The target is a SEFIR domain-containing protein from Pseudonocardiaceae.

Target sequence: MVMKNPPRVFVSYTHDSAEHKDQVLLFSQFLVAQKIDIILDQWFLENRQDWYTWAIGNIASADFVLTIASDRYKRAAEGAVTREDNRGLQAEAALLRENLEENRPLWMTKILPVVLPGHRVEEIPIFLQPRTADHYVVTEFTVAGAESLLRVLTGQPPHVRPELGRTPDLPPHQPVPAPSGHNVQNINSSGGTINAVQGGTQNFYGR

Starting minibinder: DDTLVYFETDKGSKNVSKVLDKARKDGYTIISLSKVSTDDDGNTTYEYDLKDSKGNPYDLVIVLFKNDLYSFLFKVQ

Here is the predicted structure of the unmutated complex.
């Protein structure tokens, strides 16, 4: 199902280099062109910002959070010392970790680790489970190159589960009839029968 | 260079004094309130300068966001 309103998507990333910042900016611009409402720090630099309340508010209200894999992102998110973005990103990662601990089913769907061209899956922080949960590789800034991510952001899965079919009717096998009467019969003997017989109806049997 | 050594949320609380009392119990000395900022929605961030028992510097950032409290303790350098 395609979402009616543009999804609001917060981009969590580190300022590794001018080239990385530019790559994230271009990626974000591409997503905006696909009707994704991106929240990116680079678009709010001229406003006075309290980065803590800005991050807390936007992470809480966004439909998705993109975590942009990079060497510095992994280090800062895992608590390793970084020289440039240590407080801001460490705070964001702590928020994401706490949200996962508090409500993992919800936050597993909201946090989307992204691997941009020139980066590796190993640059995803361990708490985001790069080996056991989904991540999104973007090979180029085109619909085709970002297809898996765009399908999640827009609610357009590549396959739709078919409706369940009907349970087949599997009646019990028929019991093997006793040797009829042969008599065998049963001729035997008595009674037991039970009844033996009577009853005129043969269903019996009988006979 | 700062390292986040502690993070906590206290949902439904605006009790800054409780966080400061916890820091004192954990062996930190509160040196000063170095920054207070408030955003357009009334959310407030406090930054306190702390030191541990060995004199190492820390910054405690306490954020009141709506009805919740977030605290971050950074070891400086």
């Amino acid at each position: 199902m395609v979402m009616k309103n543009p999804p609001r998507v917060f981009v969590s990333y580190t300022h590794d280099s001018a080239e990385h910042k530019d790559q994230v900016l271009l990626f974000s611009q591409f997503l905006v062109a696909q009707k994704i409402d991106i929240i990116l720090d680079q678009w709010f630099l001229e406003n006075r910002q309290d980065w803590y309340t800005w991050a807390i508010g936007n992470i809480a209200s966004a439909d998705f959070v993109l975590t942009i894999a990079s060497d510095r992102y992994k280090r800062a998110a895992e608590g390793a010392v970084t020289r440039e973005d240590n407080r801001g990103l460490q705070a964001e990662a702590a928020l994401l970790r706490e949200n996962l601990e508090e409500n993992r089913p919800l936050w597993m769907t909201k946090i989307l680790p992204v691997v941009l061209p020139g980066h590796r899956v190993e640059e995803i922080p361990i708490f985001l489970q790069p080996r056991t949960a989904d991540h999104y590789v973007v090979t180029e800034f085109t619909v085709a190159g970002a297809e898996s991510l765009l399908r999640v952001l827009t609610g357009q899965p590549p396959h739709v589960r078919p409706e369940l079919g009907r349970t087949p009717d599997l009646p019990p096998h028929q019991p093997v009839p006793a040797p009829s009467g042969h008599n065998v019969q049963n001729i035997n003997s008595s009674g037991g029968t039970i009844n033996a017989v009577q009853g005129g109806t043969q269903n019996f049997y009988g006979r | 260079d700062d390292t986040l050594v502690y993070f906590e949320t206290d949902k439904g609380s605006k009790n800054v004094s409780k966080v400061l009392d916890k820091a004192r119990k954990d062996g930190y000395t509160i040196i000063s309130l170095s920054k207070v900022s408030t955003d357009d929605d009334g959310n407030t961030t406090y930054e306190y300068d702390l030191k541990d028992s060995k004199g190492n510097p820390y910054d405690l950032v306490i954020v009141l966001f709506k009805n919740d409290l977030y605290s971050f303790l950074f070891k400086v350098q």

All structures and effects on binding described here come from computation, and none has been measured.

The first candidate, F65M/F74D, ranks far worse than the starting design. In that design, the binder's Phe65 rests against target Thr53, Ile56 and Gly57, while its Phe74 lies against target Arg87. With both rings gone, the model cannot place the binder reliably. Losing their broad nonpolar surfaces is a plausible cause, though the two effects cannot be separated.

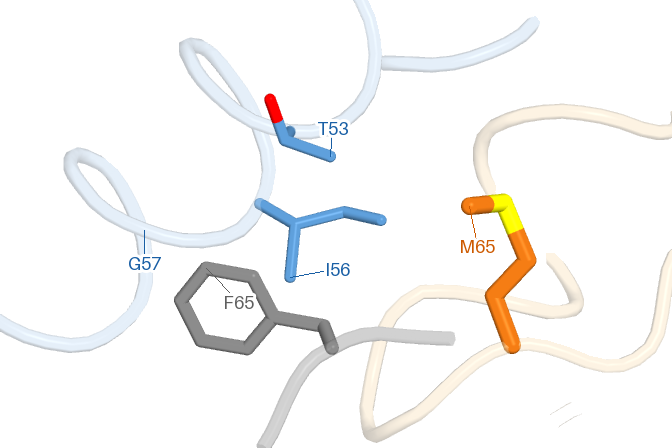
F65M, laid onto the earlier design's pose, is shown with target Thr53, Ile56 and Gly57 (old side chain gray, new one orange, target residues blue). Here and below, any dashes link polar atoms that lie close in one sampled model; the text follows the consensus of the predictions, so the two can differ.

With D1I, predicted affinity increases, and this becomes the working design. Binder Asp1, at the start of strand 1, made a backbone-to-backbone hydrogen bond with target Thr82. Ile1 instead nestles against the target loop at Val81, Thr82 and Arg83. The gain may come from that packing or from removing a negative charge near target Glu84 and Asp85.

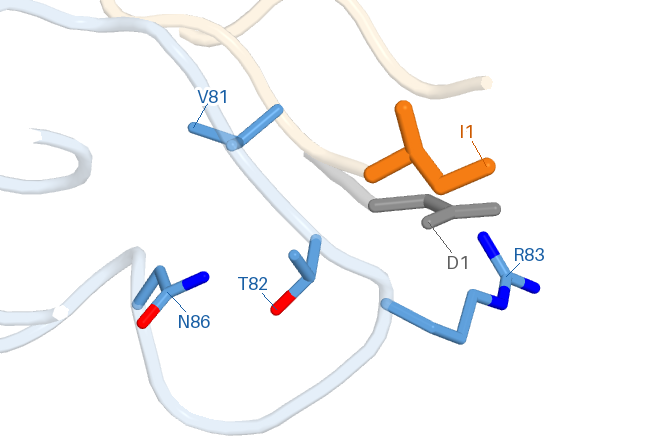
D1I is shown with target Val81, Thr82, Arg83 and Asn86.

D2S scores above the working design and is carried forward. Binder Asp2 lay against target Arg87 and formed a salt bridge with it. Ser2 makes a hydrogen bond there instead and keeps the backbone bond to target Gln90. Binder Phe72 also reaches target Leu95, while Ile1 leaves target Val81. A small, neutral hydroxyl may suit this spot because it engages the arginine without bringing a charge near target Asp85.

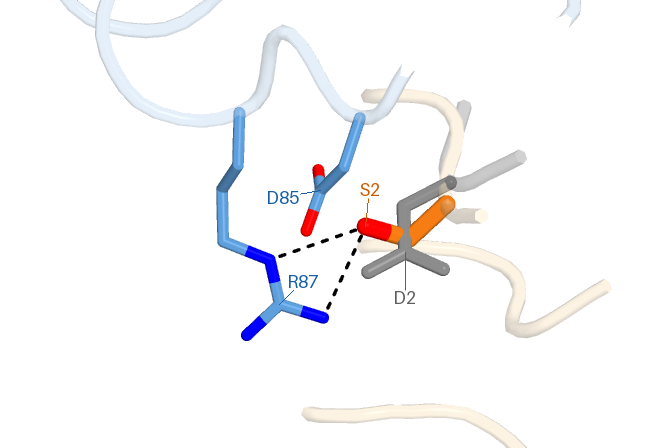
D2S is shown with target Asp85 and Arg87.

The pair D39Y/T45H, on strands 2 and 3, is computed to be unfavorable. Binder Asp39 only grazed target Thr53, whereas Tyr39 leans on target Asp50. His45 preserves the threonine's hydrogen bond and packing with Asp50 and adds contact with target Tyr52. However, binder Asn43 loses target Thr53, and Phe72 loses target Leu95. One or both larger side chains may disturb how the sheet sits.

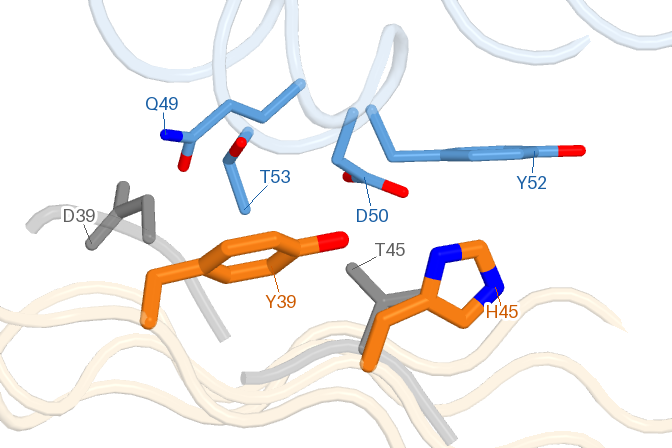
T45H and D39Y are shown with target Gln49, Asp50, Tyr52 and Thr53.

Predicted affinity decreases sharply with L4K/S37P. Binder Leu4 held target Gln90 through packing and a backbone hydrogen bond, but Lys4 merely brushes target Gly79. Pro37 touches target Asp50 as the serine did. Although binder Val5 now meets Gln90, Ser2 loses its hydrogen bonds and Lys11 its salt bridge to target Glu102. Strand 1 appears to have shifted, perhaps through the new charge, the proline's strain on the sheet, or both.

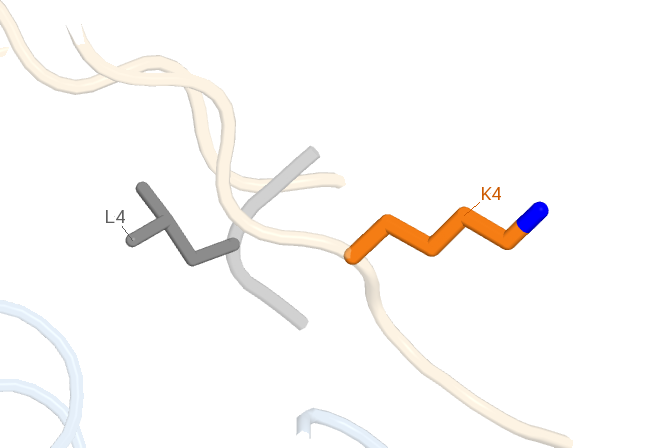
L4K is shown with the old binder laid onto the new pose, with no target residue near enough to draw.

S2A/F7Y is expected to hurt binding. Binder Ala2 retains the backbone bond to target Gln90 and touches target Arg87, but has no hydroxyl to bond with it. Further along strand 1, Phe7 covered Ala94, Leu95 and Glu98 on a target helix, and Tyr7 no longer reaches Leu95. Either loss could account for the result.

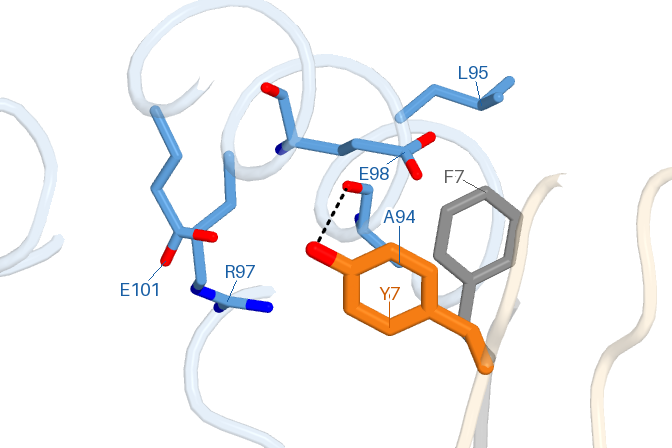
F7Y is shown with target Ala94, Leu95, Arg97, Glu98 and Glu101.

The candidate K11V/E47L scores below the working design. Binder Lys11 formed a salt bridge with target Glu102, and Glu47 lay at the fringe of target Tyr52 and Arg87. Neither nonpolar replacement keeps a lasting contact with the target. The missing salt bridge is the most visible explanation, but it is not tested alone.

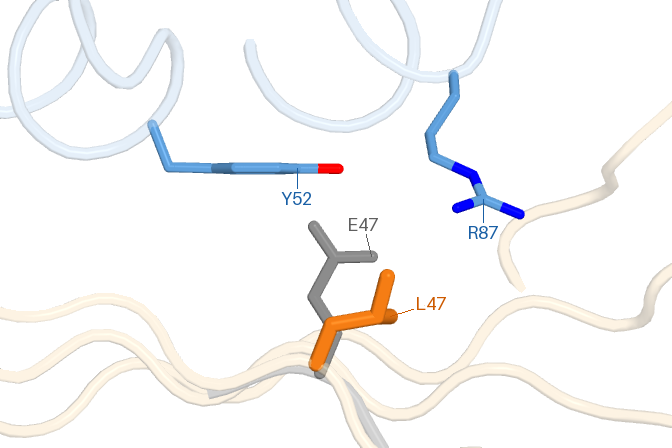
E47L is shown with target Tyr52 and Arg87.

F74S, on strand 5, ranks far worse. The binder's phenyl ring lay against target Arg87, which the short serine scarcely reaches. Binder Glu47 gains a salt bridge to that arginine, but Ser2 loses its bond to it and Phe72 comes away from target Leu95. Arginine stacks well on aromatic rings, so Phe74 may hold Arg87 in position for its other partners.

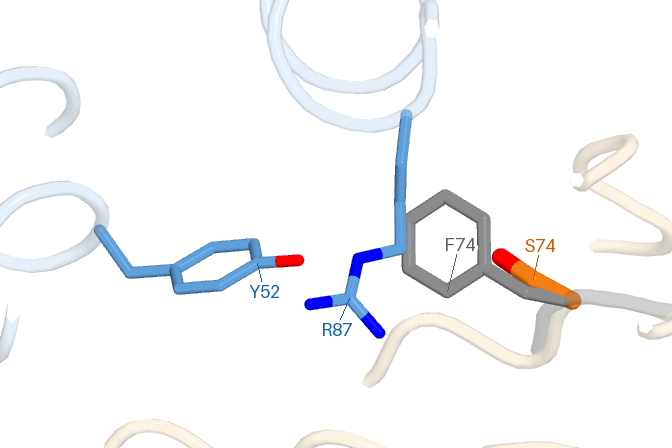
F74S is shown with target Tyr52 and Arg87.

Predicted affinity decreases with S2Y. Binder Tyr2 keeps the backbone bond to target Gln90, but rests against target Arg87 without the serine's hydrogen bond. New contacts from binder Thr45 to target Tyr52 and from Glu47 to Arg87 do not compensate. As with alanine, the bond from a short hydroxyl seems to be what is missing.

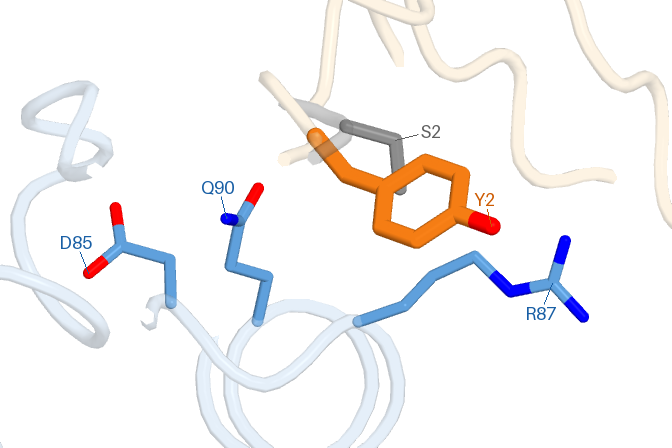
S2Y is shown with target Asp85, Arg87 and Gln90.

Y70E is computed to be strongly unfavorable. Binder Tyr70, on strand 5, covered target Ile56 and Leu95, and with glutamate there no dependable binding pose emerges. Burying a carboxylate against these hydrophobic side chains would probably cost its hydration while offering no polar partner in return.

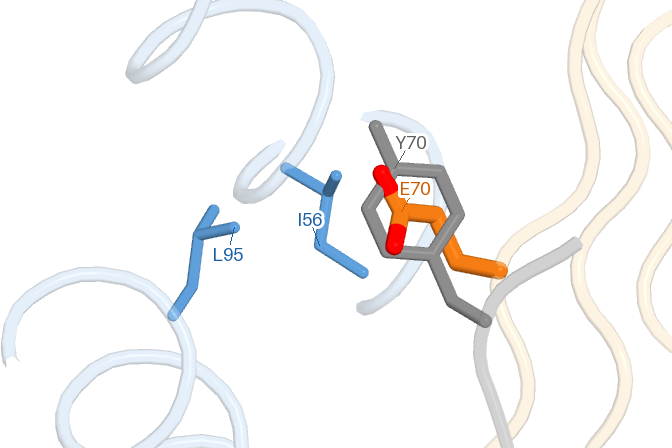
Y70E is shown with target Ile56 and Leu95.

F7R/T9R scores far below the working design. Binder Arg7 forms salt bridges with target Glu98 and Glu101, and both touches Ala94 and bonds to its backbone. Yet it gives up the phenylalanine's contact with Leu95 and sits near the like-charged Arg97. Binder Thr9 touched and hydrogen-bonded to Glu98, whereas Arg9 only skims target Asn99 and Glu102. Binder Phe72 also loses target Tyr52, while Glu47 pairs with Arg87. The added salt bridges apparently cannot make up for the lost close fit.

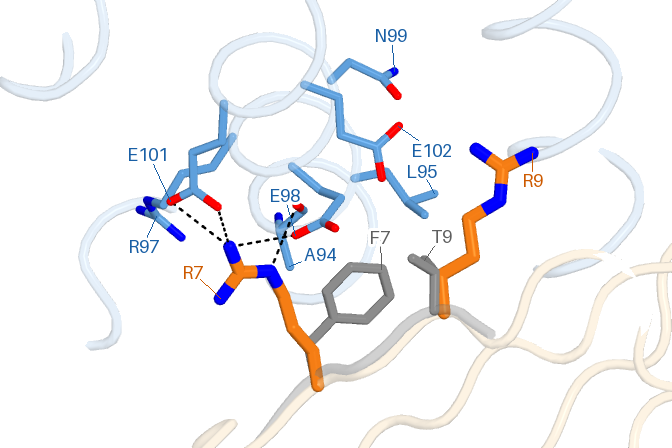
F7R and T9R are shown with target Ala94, Leu95, Arg97, Glu98, Asn99, Glu101 and Glu102.

On strand 4, D59W ranks worse. Binder Asp59 both touched target Arg87 and paired with its charge, and tryptophan keeps only the packing. Binder Ser2 loses its bond to Arg87 as well, although Glu47 picks up a salt bridge there and Ser37 bonds to target Asp50. This side of the arginine seems to prefer a compact acid to another ring.

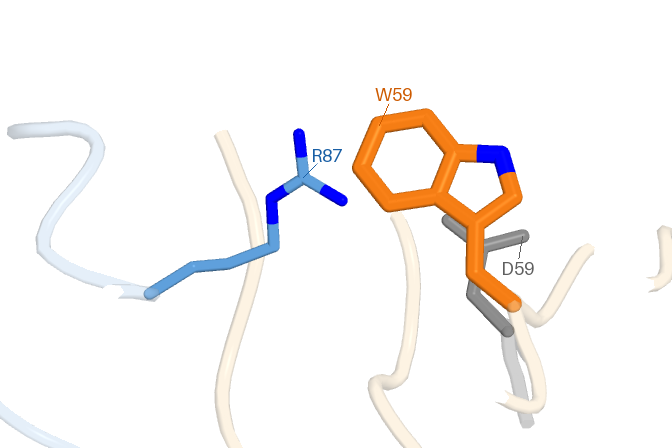
D59W is shown with target Arg87.

F74Q is expected to hurt binding considerably. Binder Gln74 trades the ring's packing on target Arg87 for hydrogen bonds to that residue's backbone and to target Gln90. Binder Ser37 and Val63 gain contacts, but, as with F74S, Ser2 loses its bond to Arg87 and Phe72 leaves target Leu95. Every polar replacement tried at position 74 points toward a need for the ring's nonpolar face.

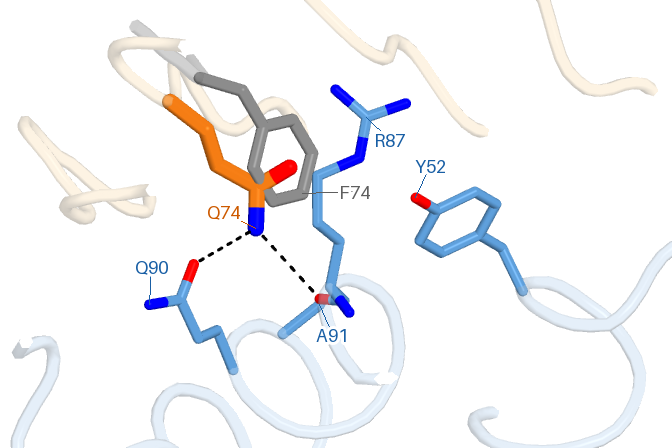
F74Q is shown with target Tyr52, Arg87, Gln90 and Ala91.

I1S/V36K ranks better and becomes the working design. Binder Ser1 maintains the isoleucine's contact with target Arg83 and adds a hydrogen bond to the backbone of target Thr82. Position 36, on strand 2, has no persistent target contact as valine or lysine, but nearby Ser37 now bonds to target Asp50 and Thr45 meets target Tyr52. The serine's new bond may help, as may an indirect effect of the lysine, so neither earns sole credit.

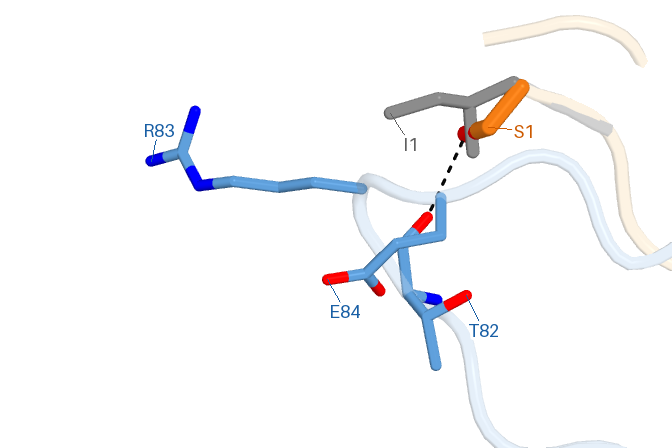
I1S is shown with target Thr82, Arg83 and Glu84.

The replacement L4Y scores below this working design. Binder Tyr4 preserves the leucine's packing and backbone bond with target Gln90 and extends to target Ala94. Meanwhile, Ser1 loses its bond to target Thr82 and Ser2 its bond to Gln90. The bulkier ring may pry the start of the strand away.

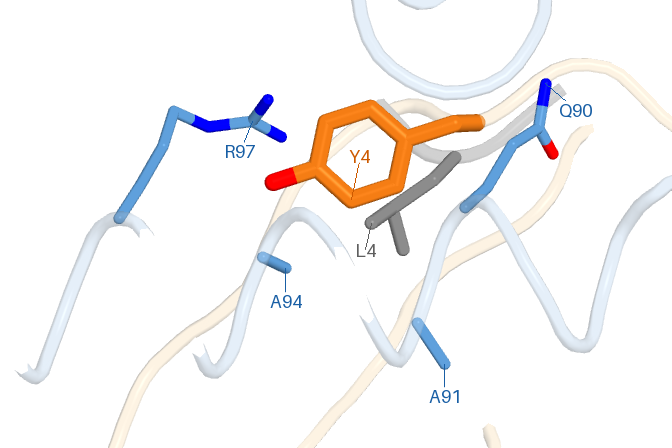
L4Y is shown with target Gln90, Ala91, Ala94 and Arg97.

D39E leaves predicted affinity about the same and is not kept. Binder Asp39 only grazed target Gln49 and Thr53, while the longer glutamate hydrogen-bonds to Thr53. That gain may be offset by the loss of binder Ser37's bond to target Asp50, Thr45's contact with target Tyr52 and Phe72's contact with target Leu95.

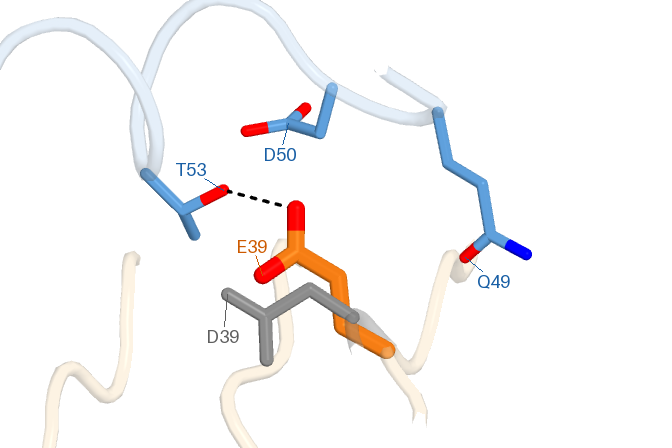
D39E is shown with target Gln49, Asp50 and Thr53.

The best design overall carries D1S/D2S/V36K relative to the start. It ranks far better than the starting design, and its interface is predicted with confidence.

Final sequence: SSTLVYFETDKGSKNVSKVLDKARKDGYTIISLSKKSTDDDGNTTYEYDLKDSKGNPYDLVIVLFKNDLYSFLFKVQ

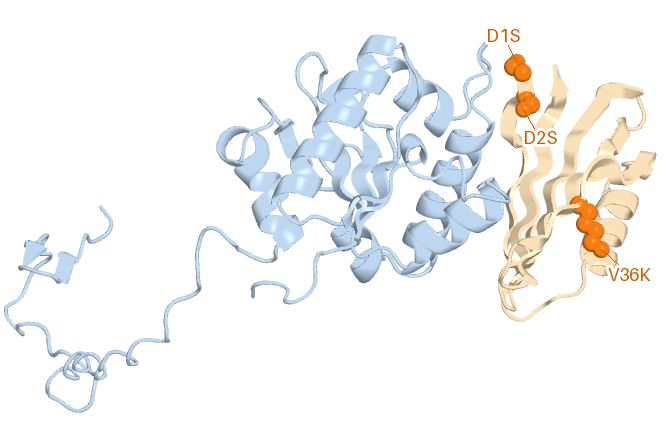
The final complex shows the target in pale blue and the binder in pale orange, with side chains that differ from the start as orange spheres.

The predictions favor a binder sheet that lays nonpolar side chains across target Tyr52, Ile56, Ala91, Ala94 and Leu95. Binder Phe7, Val61, Val63, Phe65, Tyr70 and Phe72 provide that surface. Among these, only Tyr70 is tested alone, and the valines and Phe72 are never varied. Target Arg87 is best served by a ring at binder position 74, an acid at 59 and a small hydroxyl at 2.

At the edges, the favored arrangement has a neutral residue at binder position 1 and leucine at 4 against target Gln90. It also retains binder Thr9 and Lys11 facing target Glu98 and Glu102, and Ser37 and Thr45 facing target Asp50, although these four are changed only in pairs of replacements. The predictions argue against polar side chains at binder position 74, an acid at 70, and bulky rings at 2, 4 or 59, even when a replacement brings new contacts.